# Side-chain changes in a minibinder against an OmpA-like domain

## Target and site

The target is an OmpA-like domain-containing protein from Actinomycetota. The site spans a helical surface, an adjacent strand and nearby loops, and the starting design is a 64-residue minibinder with three helices.

Target: MVPEPEVEEDDEPEVPDLPAAQADLLLQARLSAAAAHSPIRFSSGGDRITEESVPTLDLIAGFLAMNPTVSVQIIGHTDSDGEAETNLELSTIRAEAVRTQLVARGAEPERLTTLGLGEADPISDNLTKEGKGRNRRIEFLVIPEGQTGLTRPSISLAEEIGGEPVEDDHVEADPVDDTPIPTTIPTG

Starting design: MPSRRERRRSRRLRREFREMLENPEFLKEEFRKSYSRGMRRARRMGNEELYRILKRRYRMYTEQ

All structures and changes in binding described here are computed, and none has been confirmed by measurement. Each step mutates the incumbent, the best design so far, and is compared with it.

## The Q147 loop and the target's helices

Step 1. Should S36R and E49S be made, recognition of the target is predicted to improve. Binder position 36, in helix 2, has no steady partner before or after. In helix 3, S49 keeps the glutamate's hydrogen bond to target Q147 with less bulk. As the pose shifts, the backbone of binder L50 also bonds to Q147, and binder R57 reaches target L25. Neither mutation can be credited alone, and both are carried forward.

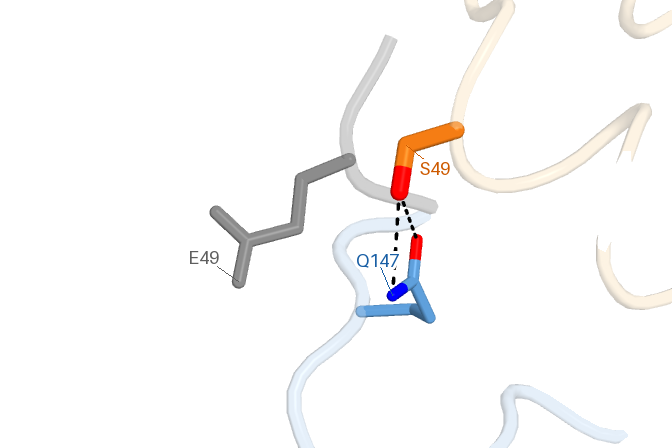
E49S beside target Q147, with the old side chain in gray, the new one in orange and target residues in blue. Dashes in these pictures mark polar contacts in a single prediction; some don't hold up in repeat predictions, and the text doesn't count them.

Step 2. Against the target, the L13E/L21E variant performs on par with the incumbent in the prediction. In helix 1, E13 still lies against target P55, while position 21 trades hydrophobic contact with target L59 and F63 for a salt bridge to target R30. Binder N47 loses its hydrogen bond to target G149. The new charge pair may offset these losses, but the incumbent stays.

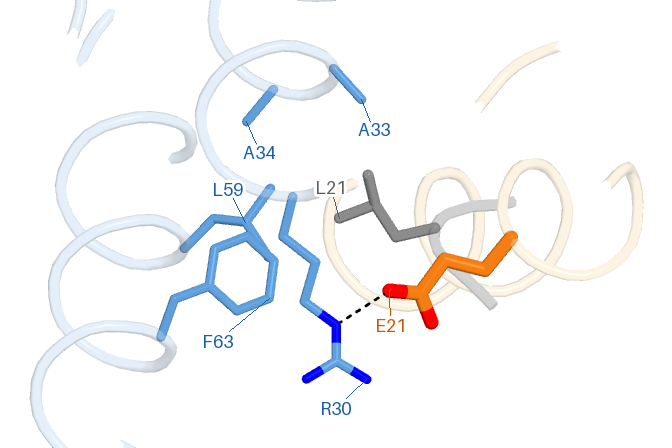
L21E with target R30, L59 and F63.

Step 3. For the F26H/R57E/Y61M variant, predicted binding is far weaker than the incumbent's. No reliable pose emerges, so only the old contacts are informative. Binder F26 rests on target A33 and H37, Y61 on target L25, and R57 forms a salt bridge with target D24. Placing glutamate near that aspartate plausibly causes repulsion, although the three effects cannot be separated.

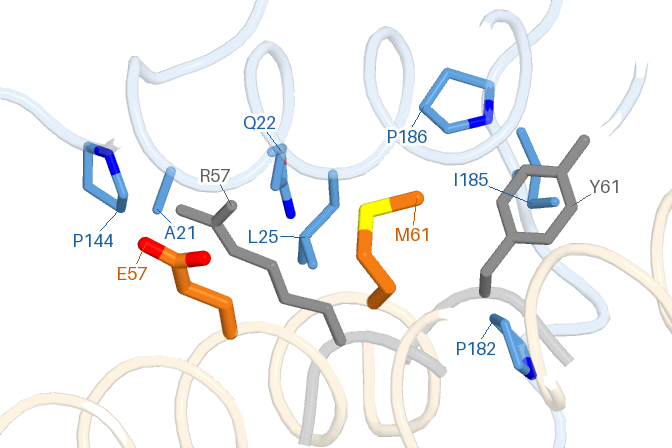
R57E and Y61M near target A21, L25 and P144.

Step 4. F26Y alone weakens predicted binding, and the variant cannot be placed with confidence. Tyrosine adds only a hydroxyl to this helix 2 ring, so the surface at target A33 and H37 may lack room or a polar partner for it.

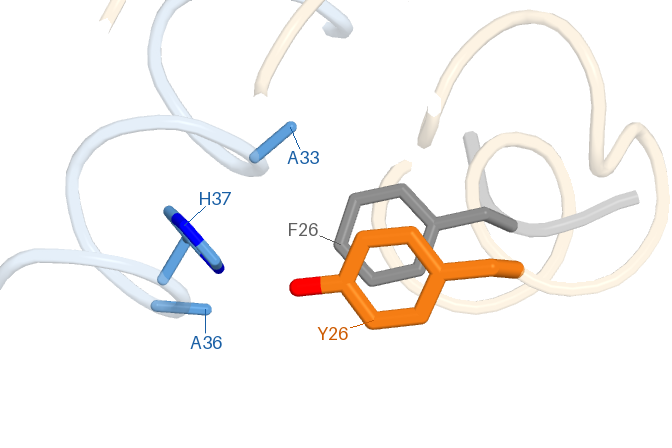
F26Y with target A33, A36 and H37.

Step 5. Consider L13I, E30A and I53T, which together tend to improve modelled binding. Binder I13 stays on target P55. Binder A30 gives up the glutamate's hydrogen bond to target H37 but remains against A33, a small nonpolar match. Binder T53 keeps the isoleucine's contacts with target P144 and Q147, and its hydroxyl adds a hydrogen bond to Q147. That bond may help, but no variant isolates it. All three mutations enter the incumbent.

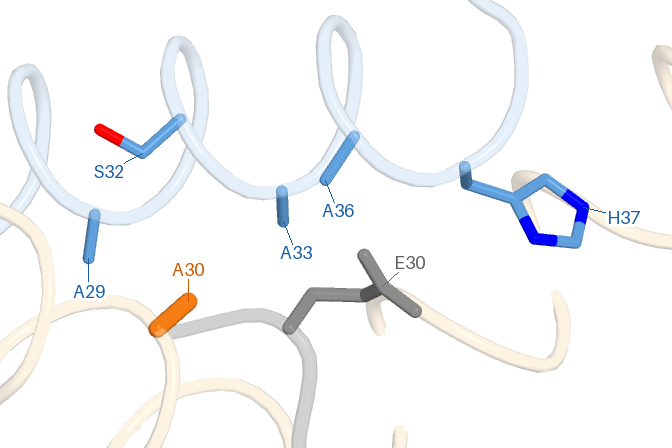
E30A with target S32, A33 and H37.

## Charged patches and neighbouring nonpolar contacts

Step 6. The combination S10E/R14S/L50I is a large predicted loss for binding, with no dependable pose. Binder S10 has no steady partner in the incumbent, whereas R14 pairs with target D58, and L50 sits against target P144 and Q147. Serine cannot replace the salt bridge, and isoleucine's branching near the backbone may fit the loop poorly. Each mutation's share is unknown.

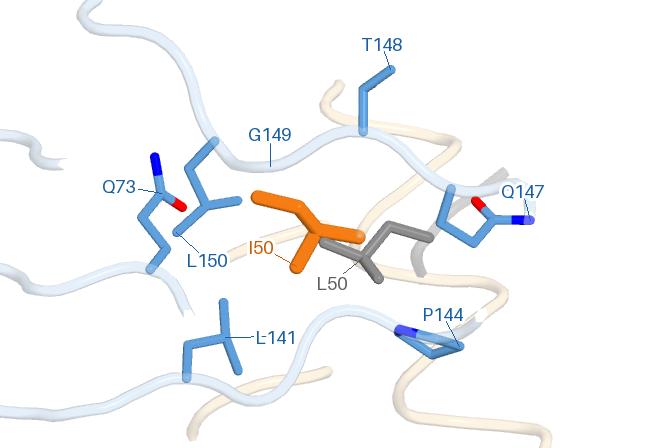
L50I laid onto the earlier design's pose, with target P144, Q147 and L150.

Step 7. Should R37K, R44K and N47Y be made, recognition is expected to deteriorate sharply. Binder R37 and R44 form salt bridges with target E139 and D121, respectively, and the loop residue N47 hydrogen-bonds to the backbone of target T148 and G149. The variant has no trustworthy pose. Lysine keeps the charge but not arginine's hydrogen-bonding geometry, and tyrosine is much bulkier than asparagine, so any of the three may contribute.

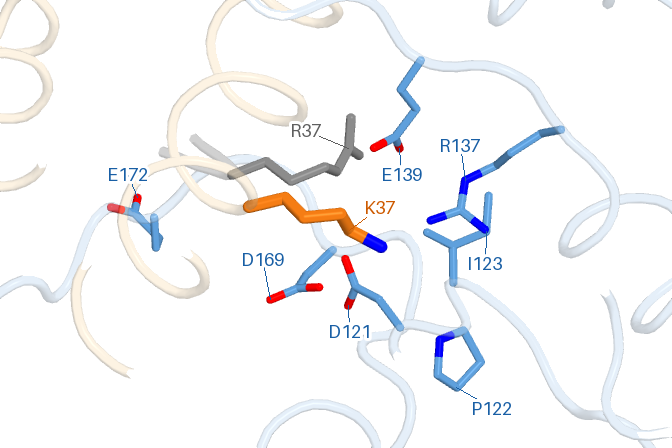
R37K near target D121, R137 and E139.

Step 8. The A42I variant performs about as well as the incumbent in the model. Alanine at this helix 2 position only grazes target L150, and isoleucine makes real contact. The pose shifts, however, separating binder A30 from target A33 and binder Y35 from target L25 and Q28. Gain and losses appear to cancel, and A42 stays.

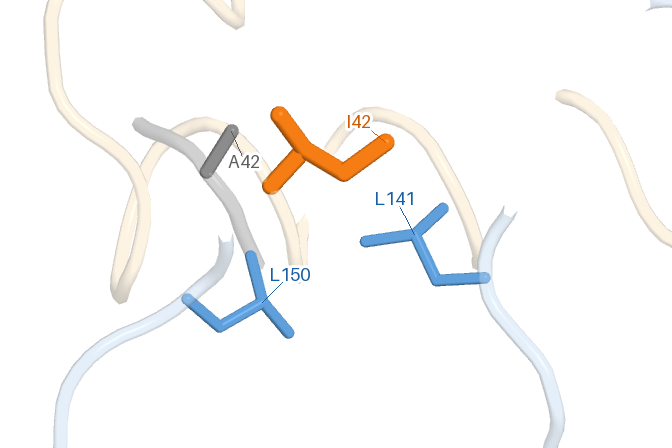
A42I with target L141 and L150.

Step 9. With F26L, computed binding is weaker than the incumbent's. Phenylalanine touches target A33, but leucine finds no steady partner, and binder L21 moves from target F63 to R30 in the altered pose. Together with F26Y, this suggests that the position favors both the reach and the nonpolar edge of a phenyl ring.

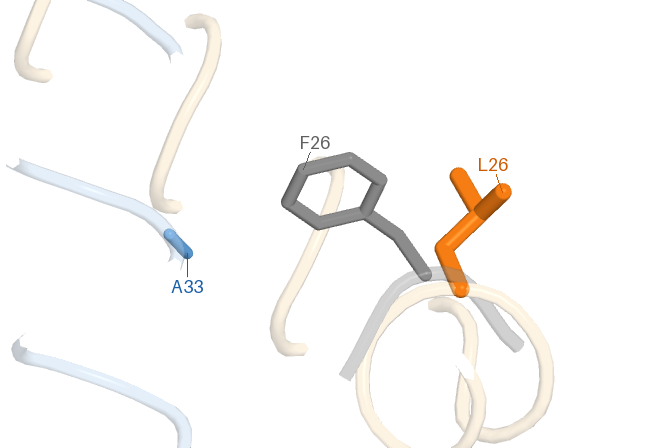
F26L beside target A33.

Step 10. L27A with Y35R greatly weakens predicted binding and leaves the pose uncertain. In helix 2, L27 covers target A29, and Y35 lies against target L25 and Q28. Shortening the first and putting a charge at the second probably strips nonpolar cover from this target helix, though neither mutation is tested alone.

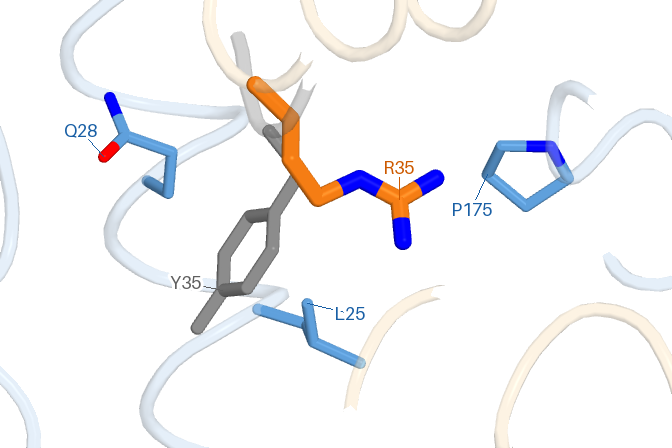
Y35R near target L25 and Q28.

## Binder helix 3 at target P144

Step 11. Consider R57A, which tends to worsen modelled binding. The arginine lies along target A21 and P144 and ends in a salt bridge to D24, while alanine only brushes target L25. A long, positively charged side chain seems to serve both the nonpolar surface and the acid, consistent with step 3.

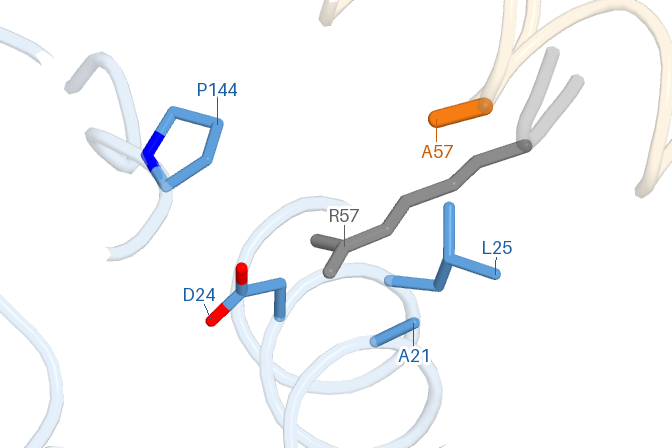
R57A with target A21, D24, L25 and P144.

Step 12. L54V is a large loss for predicted binding, and no convincing pose is found. Binder L54 rests on target P144. Valine is shorter and less favorable in a helix, so lost reach or a disturbed helix 3 could be responsible.

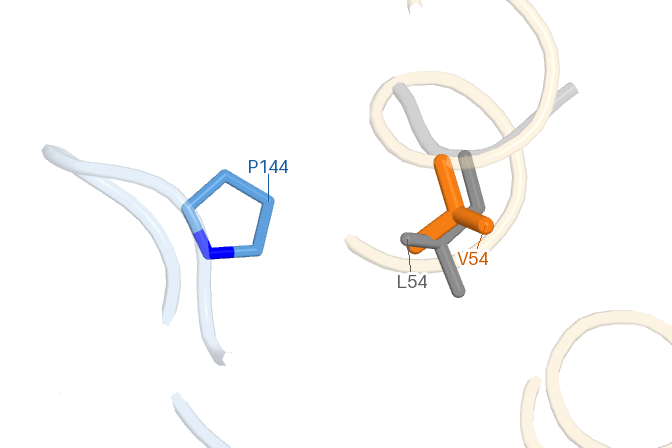
L54V laid onto the earlier design's pose, beside target P144.

## The face of binder helix 2

Step 13. Should G38A be made, recognition is predicted to improve. Glycine scarcely reaches target L141, whereas the new methyl group settles against it. Binder R57 gains close contact with target D24, while binder Y35 leaves target L25 and N47 loses its bond to target G149. Filling a small gap probably outweighs these losses, and alanine may also steady the helix. G38A is retained.

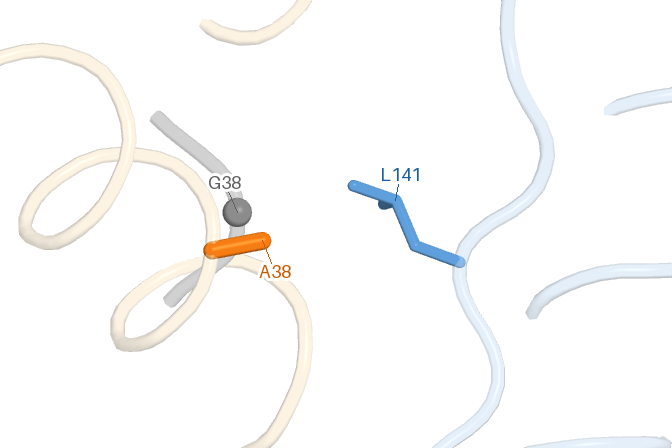
G38A beside target L141.

Step 14. Against the target, the L27M variant performs better than the incumbent in the prediction. Methionine keeps the leucine's contacts with target A29 and R30 and extends to A33. In the shifted pose, binder F17 gains target P55, and binder M20 gains target A33 and A34. The longer, flexible chain seems to suit this shallow helical surface, and L27M is carried forward.

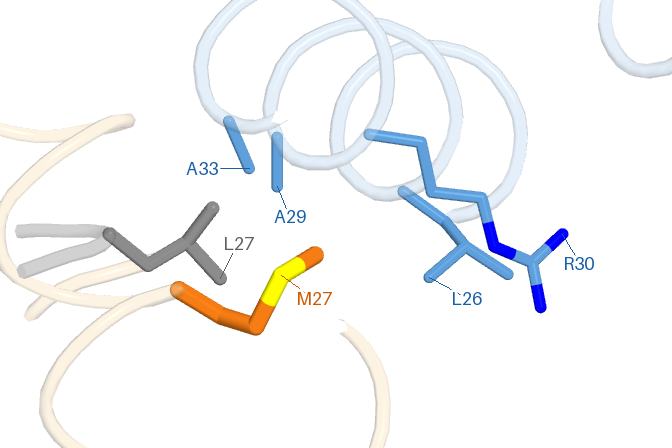
L27M with target A29, R30 and A33.

Step 15. For the R36N variant, predicted binding is weaker than the incumbent's. In the current pose, binder R36 hydrogen-bonds to the backbone of target D177 and lies against D178, while asparagine only skims target V171. Length and positive charge probably both help beside this acidic loop.

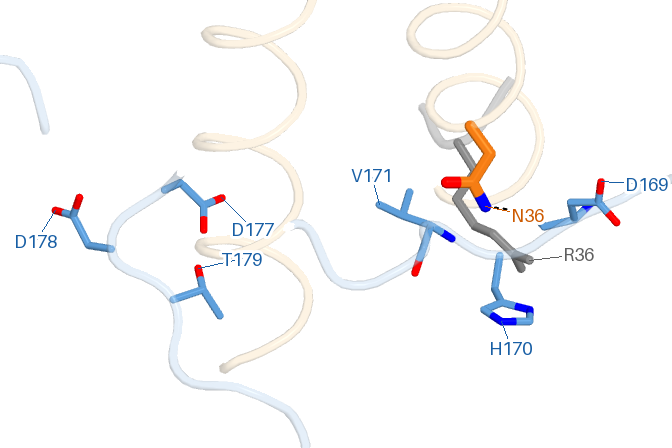
R36N near target V171, D177 and D178.

Step 16. F31Y severely weakens predicted binding. Phenylalanine sits on target L25, Q28 and A29, whereas tyrosine loses Q28 and touches L26. The pose shifts, and binder F17 loses target S38 and P55 while gaining A33. The hydroxyl may be poorly accommodated in this largely nonpolar patch, displacing the binder.

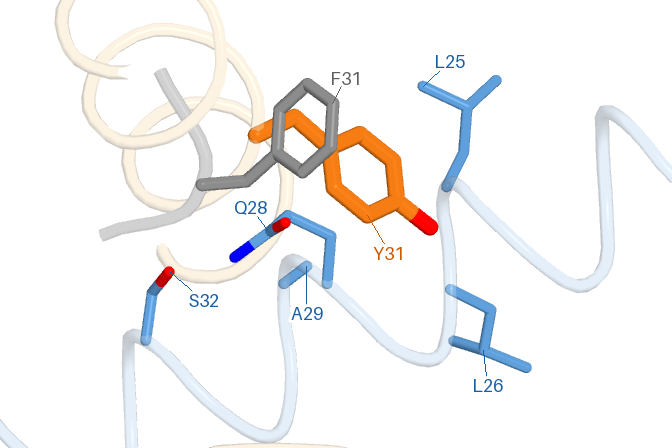
F31Y with target L25, L26, Q28 and A29.

## The whole interface

The best design is the incumbent from step 14, carrying L13I, L27M, E30A, S36R, G38A, E49S and I53T. It is predicted to bind far better than the starting design, with a confidently modelled interface.

Final design: MPSRRERRRSRRIRREFREMLENPEFMKEAFRKSYRRAMRRARRMGNESLYRTLKRRYRMYTEQ

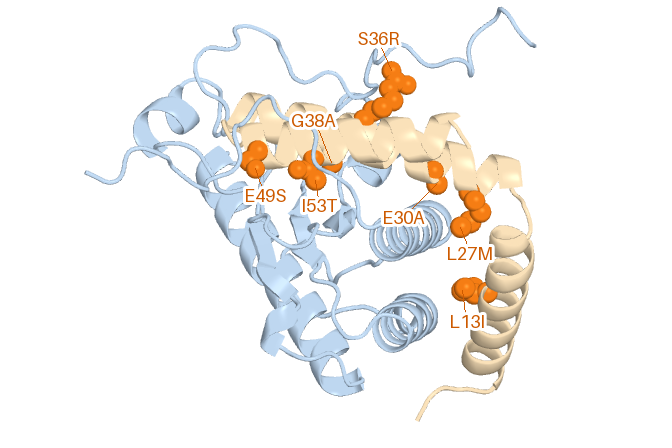
The final complex, with the target in pale blue, the binder in pale orange and side chains that differ from the start as orange spheres.

The predictions favor closely fitted nonpolar side chains against the target helix that carries L25, A29 and A33: phenylalanine at binder positions 26 and 31, and methionine at 27. Binder F17 and M20 extend this surface in the model but are not varied. Alanine is favored over glycine at binder position 38, against target L141, and leucine over valine at 54, against target P144.

Around these contacts, the predictions favor arginine at binder position 57 for target D24, and at 36 for the acidic loop. Evidence from combined mutations, which is less specific, supports keeping binder R14, R37 and R44 opposite target acids, along with Y35, N47 and L50. It also supports small hydroxyl side chains at binder positions 49 and 53 for target Q147.

The changes to avoid, by these predictions, are adding a hydroxyl to binder F26 or F31 and shortening F26, R36, L54 or R57. Extra bulk at binder position 42 and paired glutamates at 13 and 21 bring no expected benefit.